The target is the bacterial addiction module toxin RelE: MSRVREIVRSTQFKRDFKKISASGRYSVSDFLEVVNLLAHDIPLPQKNRDHALTGEWKGFRECHIKPDWLLIYEKPQGQLILVLARTGSHSELF

The starting binder is an antibody Fv, with a heavy chain (HC) and a light chain (LC): VH: QITLKESGPTLVKPTQTLTLTCTVSGFSLTDHQVHWIRQPPGKALEWLGVIFDWGYIVYNAAFMSRLTITKDNSKNQVVLTMNNMDPVDTATYYCARDGGGYGILGYWGQGTLVTVSS VL: DIQMTQSPSSLSASVGDRVTITCKASQDIMRGVAWYQQKPGKAPKLLIYDASKRFTGVPDRFSGSGYGTDFTFTISSLQPEDIATYFCQQYLLLPTTFGQGTKLEIK

A model of the two together, with the target as the first chain:
């Protein structure tokens, strides 16, 4: 492990995360596992269904922490950062 | 009953290679991650690395030039190899399983003290 | 790497006292904190994870709180069997890192 991306959270992500973590429905450690893999540029397992987004989210990616717990993120070209843009259920984000 | 047990030599000479085996029971290595951690006498814990359930490995950069972690799912064994041992590597070495979530170390082996001395 | 700075380094208290130990992370780690108890010659024992959740079998006198960079661990009513070293762990990012520990003694 030679390089790790700095994690940058959008303002909306901070609100999203407080909402979902306060609900008690999901384990924060499941979220941290995914974020840690992304920050280290480790390929996500197939269960996380990582894929590129299109349209208004062009340039961003989406993965599933749980079937209805999504993370929208970006790895900007030429920068060693991981941008956490949004998190929540499919209906909340789309 | 979830158990982990570290086994291997307790005395190693400087420059030699240390090999430790963590034998697990009560769970499958295909379902859980196993970490290696060490504790020098009287000092804080130091994380060495993890092997994930799907086989991916992450090493602590401070040790990665001398560390290898492998596992054999069918034998319930996780193996740590550390090259070029030095007296500063004297520590109790632990293997630990996740506690049902990433990164939390819920189940620990008893540990094995490895002394590096001439 | 993310540093965890723990205070105090040692603490002496009486049975029945409320004991508080703190950890400060060098950067925002959200709720990615666990707390461990370690008795001499023994492996660590997980007590608290996700900053505030008790691990299975842990008595309810043990609790934790915090978000971001500042975290606390509390024993509400100290018992004789609680003599140990206590330490925090951040697990937001690998390498996971540990506080240096707080040695707790009973007066």
């Amino acid at each position: 492990m030679s390089r790790v991306r700095e994690i940058v959270r959008s303002t909306q992500f901070k609100r999203d995360f407080k909402k979902i973590s306060a609900s008690g429905r999901y384990s924060v450690s499941d979220f941290l596992e995914v974020v840690n893999l992304l920050a280290h540029d480790i390929p996500l397992p197939q269960k996380n269904r990582d894929h590129a987004l299109t349209g208004e989210w062009k340039g961003f990616r989406e993965c599933h922490i749980k079937p209805d717990w999504l993370l929208i993120y970006e790895k900007p070209q030429g920068q060693l950062i991981l941008v956490l843009a949004r998190t929540g259920s499919h209906s909340e984000l789309f | 009953q979830i158990t982990l047990k570290e086994s291997g030599p307790t005395l190693v000479k400087p420059t030699q290679t240390l090999t430790l085996t963590c034998t697990v029971s009560g769970f499958s290595l295909t379902d859980h991650q196993v970490h290696w951690i060490r504790q020098p006498p009287g000092k804080a814990l130091e994380w060495l690395g993890v092997i994930f359930d799907w086989g991916y490995i992450v090493y602590n950069a401070a040790f990665m030039s001398r560390l290898t972690i492998t596992k054999d799912n069918s034998k319930n064994q996780v193996v740590l190899t550390m090259n070029n041992m030095d007296p500063v590597d004297t520590a109790t070495y632990y293997c630990a399983r996740d506690g049902g979530g990433y990164g939390i170390l819920g189940y620990w082996g008893q540990g094995t003290l490895v002394t590096v001395s001439s | 790497d993310i540093q965890m700075t723990q205070s105090p380094s040692s603490l002496s208290a009486s049975v029945g006292d409320r004991v508080t130990i703190t950890c400060k992370a060098s950067q925002d780690i959200m709720r990615g904190v666990a707390w461990y108890q370690q008795k001499p010659g023994k492996a660590p024992k997980l007590l608290i994870y996700d900053a505030s959740k008790r691990f299975t079998g842990v008595p309810d006198r043990f609790s934790g709180s915090g978000y971001g960079t500042d975290f606390t661990f509390t024993i509400s009513s100290l018992q004789p069997e609680d003599i140990a070293t206590y330490f925090c762990q951040q697990y937001l990012l690998l390498p996971t890192t540990f506080g240096q520990g707080t040695k707790l003694e009973i007066k």

The site centres on a helical stretch of RelE from Val28 to His40, where hydrophobic Leu32 and Leu37 sit among polar Ser29, Glu33 and Asn36. Around it lie a strand carrying Ile7 and Arg9, a helix carrying Phe17, and a loop carrying Ile42 and Pro45.

Antibody residues always carry an HC or LC label here, and unlabelled residues belong to RelE. Numbering is sequential along each chain. All structures and outcomes come from computation, with no laboratory measurement behind them. Each round makes a substitution in the current lead, the best design so far, and is judged against it.

The first round, LC Leu94→Phe in CDR-L3, is predicted to strengthen binding. The leucine rests against Asn36, while its backbone hydrogen-bonds to Asn36 and His40. Phenylalanine gives up the His40 hydrogen bond in this model but spreads its packing across Asn36, His40 and Ile42. The broader ring probably covers surface that leucine cannot reach. Although HC Met64 loses touch with Met1 and HC Tyr102 with Leu32, this variant becomes the current lead.

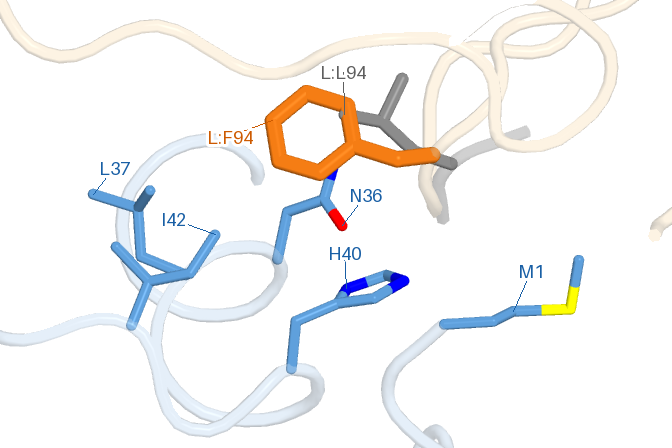
LC Leu94→Phe beside Asn36, His40 and Ile42, with the old side chain in gray, the new one in orange and RelE residues in blue. Each close-up shows one of several predicted models, with close polar atoms joined by dashes; the description keeps to bonds found in a majority of the models.

Next door, LC Leu93→Gln sends computed binding sharply down. The leucine nestles against Val4, Ile7 and Asn36, a partly hydrophobic patch that likely suits a polar amide poorly. The glutamine variant cannot be placed reliably on RelE, so its contacts are unknown. The leucine stays.

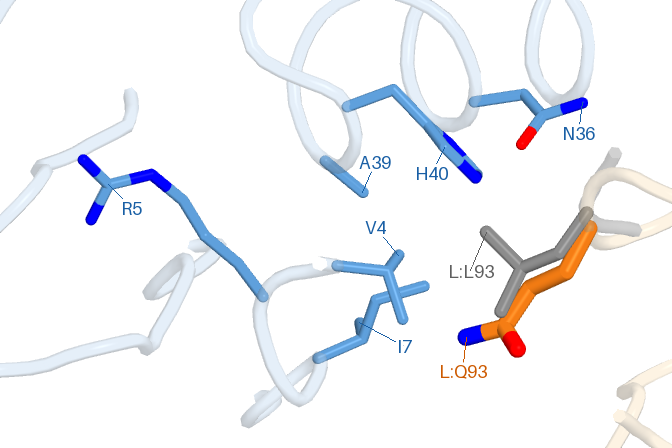
LC Leu93→Gln with Val4, Ile7, Asn36 and His40.

LC Met30→Tyr, in CDR-L1, is predicted to weaken binding greatly. Methionine lies against Arg9, and tyrosine keeps that contact while adding a hydrogen bond to the same residue. Elsewhere, LC Leu92 comes away from Ile7. A rigid ring may fit less easily than a flexible methionine, but the contacts do not explain so large a drop. The substitution is set aside.

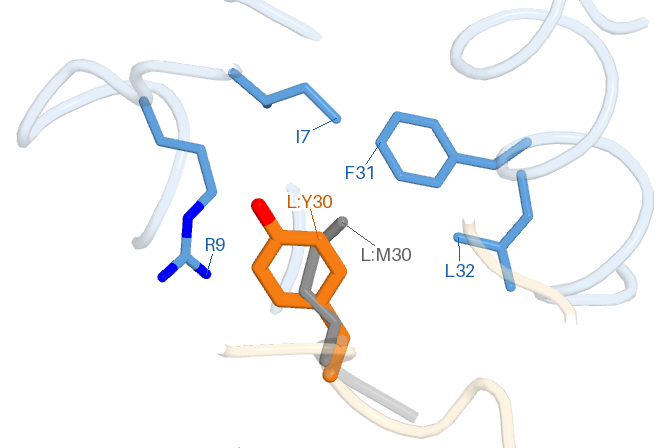
LC Met30→Tyr near Ile7, Arg9, Phe31 and Leu32.

In CDR-H2, HC Trp54→Gln is predicted to diminish binding severely. Tryptophan lays its broad ring against Leu37 and Pro45, whereas glutamine only grazes Pro45. The loss of that hydrophobic cover is the likely cost. New contacts from HC Tyr56 to Pro43 and from HC Tyr102 to Leu32 do not make up for it, and the current lead stands.

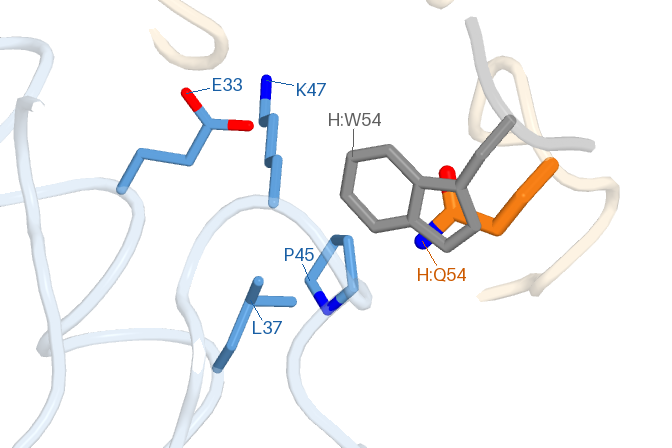
HC Trp54→Gln with Glu33, Leu37, Pro45 and Lys47.

At the same position, HC Trp54→Arg leaves computed binding about level. Arginine also gives up Leu37, and the same neighbouring tyrosine contacts appear. Unlike glutamine, though, it stays packed against Pro45 and hydrogen-bonds to the backbone of Pro43. This suggests that a good hold on the loop matters more here than an aromatic ring as such. With no clear gain, the current lead keeps tryptophan.

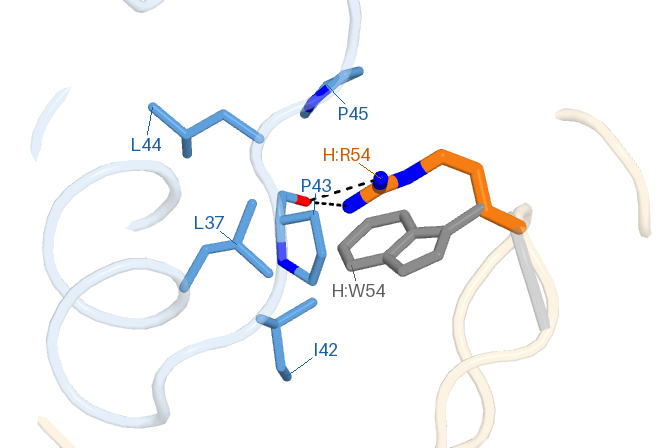
HC Trp54→Arg near Leu37, Pro43 and Pro45, with the old binder overlaid on the new pose.

Computed binding falls steeply with LC Asp28→Tyr in CDR-L1. The aspartate forms a salt bridge with Arg9, which a neutral tyrosine cannot reproduce. The variant yields no trustworthy bound arrangement to inspect, but the missing charge pair is a plausible cause. Aspartate is retained.

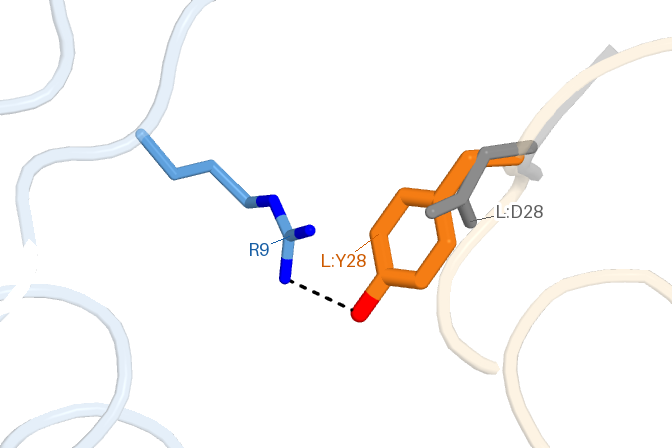
LC Asp28→Tyr beside Arg9.

Further along that loop, LC Arg31→Leu is predicted to boost binding greatly. Arginine leans on Val28, while leucine contacts both Val28 and Phe17. These hydrophobic residues probably prefer a compact, nonpolar partner to a long side chain whose charged tip needs water or a polar contact. The variant takes over as the current lead.

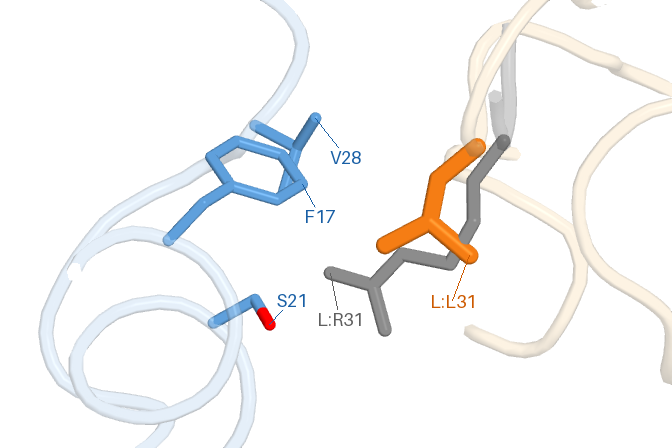
LC Arg31→Leu with Phe17, Ser21 and Val28.

LC Phe94→Leu, which restores the starting residue, is predicted to weaken binding. In the current lead, phenylalanine touches Asn36, Leu37, His40 and Ile42. Leucine packs against Asn36 alone and keeps the backbone hydrogen bond to His40, but not the one to Asn36. Among other shifts, LC Asp50 loses hydrogen bonds to Ser27 and Ser29. The larger ring is thus favored with either residue at LC position 31, and it stays.

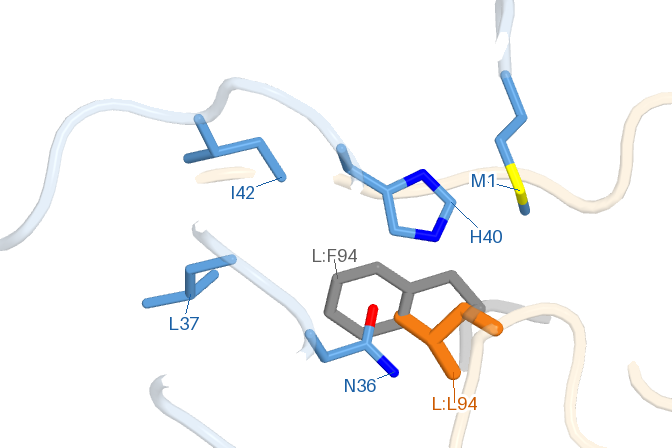
LC Phe94→Leu alongside Asn36, Leu37, His40 and Ile42.

HC Asp98→Asn, in CDR-H3, makes little difference to predicted binding. It removes a negative charge while preserving shape, and neither side chain makes consistent contact with RelE. A hydrogen bond appears between the backbone of HC Gly101 and Ser29 without a clear benefit, so the current lead is unchanged.

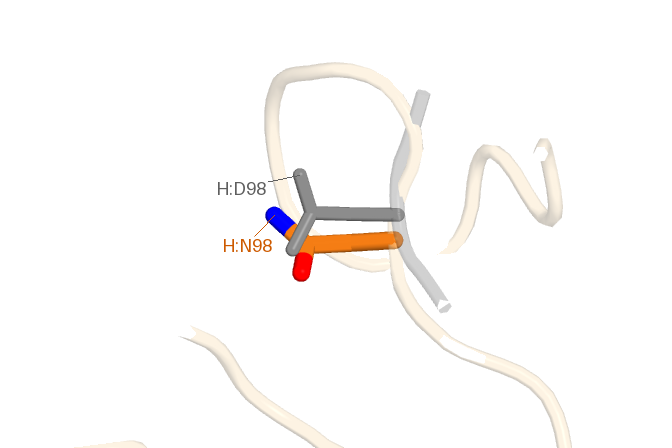
HC Asp98→Asn, with no RelE residue close enough to draw.

With HC Tyr102→Gly, also in CDR-H3, computed binding goes up. The tyrosine looks useful, lying against Glu33 and Asn36 and hydrogen-bonding to the latter, while glycine merely brushes Ser29, Asp30 and Glu33. LC Phe94 also loses its Ile42 contact. However, HC Gln33 in CDR-H1 gains a hydrogen bond to RelE's Glu33. Removing the ring may let the surrounding loops settle more comfortably against the helix, though the contacts explain this only in part. Glycine is carried into the current lead.

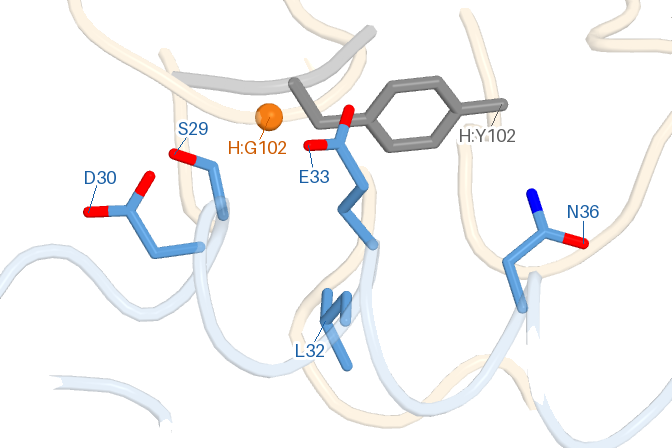
HC Tyr102→Gly near Ser29, Asp30, Glu33 and Asn36.

Tried in this new background, HC Asp98→Asn again leaves computed binding essentially unchanged. Neither residue engages RelE steadily, so the charge here seems to matter little with either version of the loop. Aspartate remains.

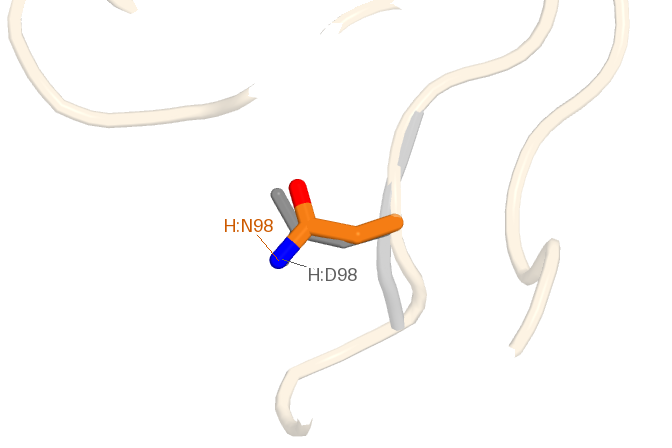
HC Asp98→Asn, shown without RelE residues because none lies near enough.

LC Leu92→Met, in CDR-L3, is predicted to bind about as well as the current lead. Leucine touches Ile7 and makes a backbone hydrogen bond to Asn36. Methionine rests on Leu32 instead, and LC Met30 picks up Phe17. This looks like an even trade between similarly sized hydrophobic residues, and leucine is kept.

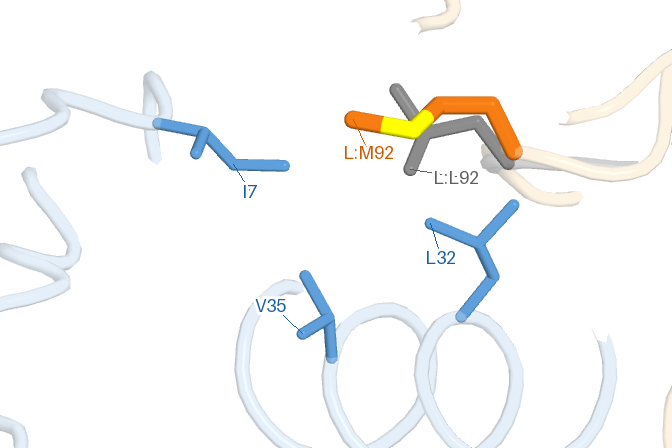
LC Leu92→Met with Ile7, Leu32 and Val35.

A large drop in computed binding follows LC Leu93→His. Leucine now sits against Val4 and Asn36, and histidine leaves both for Ile7. Its neighbours gain some packing, LC Leu92 with Leu32 and LC Phe94 with Leu37, but LC Phe94 loses its backbone hydrogen bond to His40. The flat, polar ring appears to be a poor substitute for a branched hydrocarbon here, and it is not adopted.

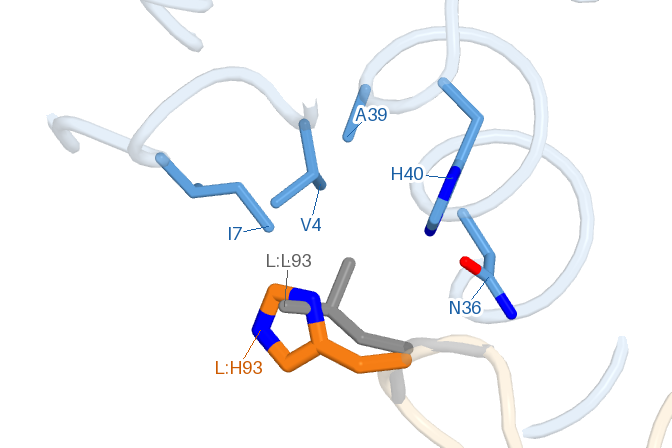
LC Leu93→His among Val4, Ile7, Asn36 and His40.

LC Asp50→Arg, in CDR-L2, is predicted to diminish binding drastically. Aspartate hydrogen-bonds to Ser27 and to the backbone of Val28 and Ser29, and also fits closely against those last two. A small carboxylate is well suited to the exposed backbone NH groups at the start of a helix. Arginine is longer, positive and a hydrogen-bond donor, so it probably cannot fill that role, although its modelled position is too uncertain to read. The current lead holds.

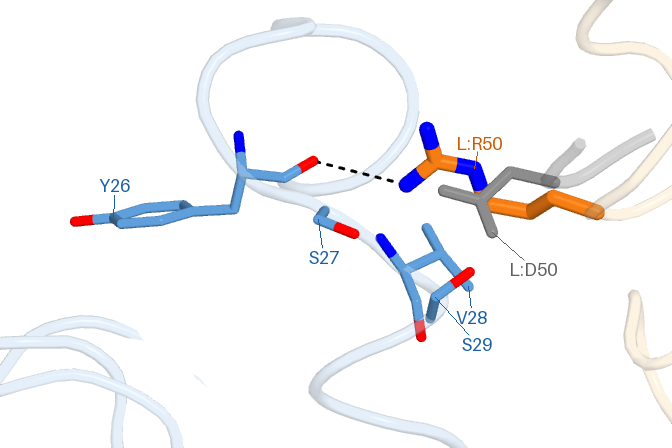
LC Asp50→Arg beside Tyr26, Ser27, Val28 and Ser29.

Computed binding goes down with LC Leu93→Ser. Where leucine packs against Val4 and Asn36, the short serine only skims them and His40. LC Phe94 gains contact with Leu37, but LC Leu92 loses its backbone hydrogen bond to Asn36. Every polar replacement tried here fares worse, which points to a need for hydrophobic packing. Serine may cost less than glutamine or histidine because it puts less polar bulk into the patch. Leucine stays in place.

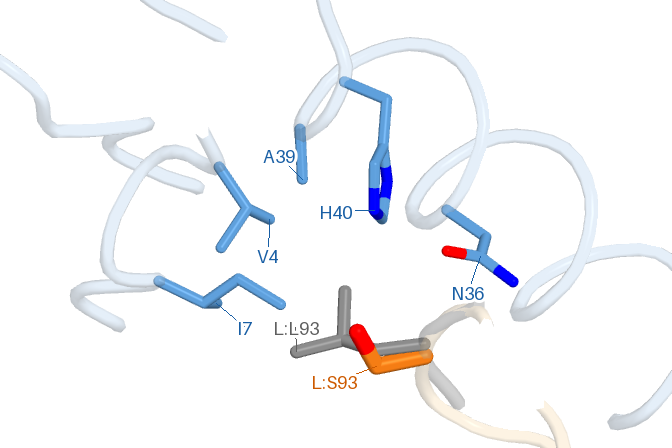
LC Leu93→Ser near Val4, Ile7, Asn36 and His40.

The best design of the series combines LC Leu94→Phe + LC Arg31→Leu + HC Tyr102→Gly. It is predicted to bind far more strongly than the starting Fv, and its interface is modelled with confidence.

Its sequence is: VH: QITLKESGPTLVKPTQTLTLTCTVSGFSLTDHQVHWIRQPPGKALEWLGVIFDWGYIVYNAAFMSRLTITKDNSKNQVVLTMNNMDPVDTATYYCARDGGGGGILGYWGQGTLVTVSS VL: DIQMTQSPSSLSASVGDRVTITCKASQDIMLGVAWYQQKPGKAPKLLIYDASKRFTGVPDRFSGSGYGTDFTFTISSLQPEDIATYFCQQYLLFPTTFGQGTKLEIK

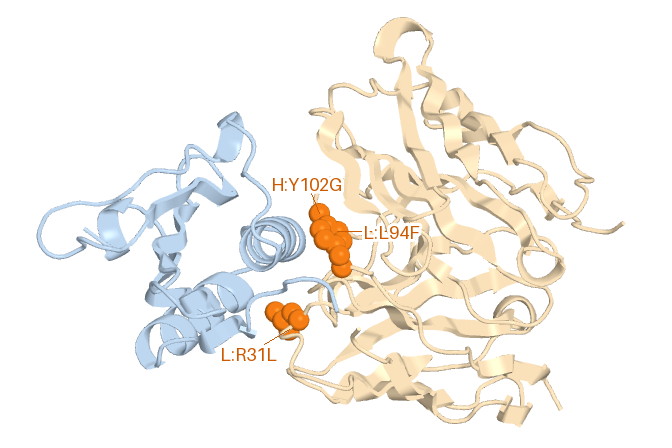
The whole final complex, with RelE in pale blue, the Fv in pale orange and the side chains that differ from the start as orange spheres.

For this face of RelE, the predictions favor light-chain hydrophobic packing framed by well-placed acidic residues. They prefer leucine at LC 31 against Phe17 and Val28, leucine at LC 93 against Val4 and Asn36, and phenylalanine at LC 94 over Asn36 and His40, where the CDR-L3 backbone adds hydrogen bonds. Aspartate is favored at LC 28, paired with Arg9, and at LC 50, where it meets Ser27 and the start of the helix. On the heavy chain, HC 54 does best with a side chain large enough to pack against Pro45, either tryptophan or arginine, while HC 102 does better with glycine than with tyrosine. There is some freedom at LC 92, which accepts leucine or methionine, and at HC 98, which accepts aspartate or asparagine.

The same predictions argue against polar residues at LC 93, arginine at LC 31 or LC 50, tyrosine at LC 28 or LC 30, and glutamine at HC 54. They also caution against judging a residue by its hydrogen bonds alone: tyrosine makes such a bond at both LC 30 and HC 102, yet a smaller residue is favored in each place.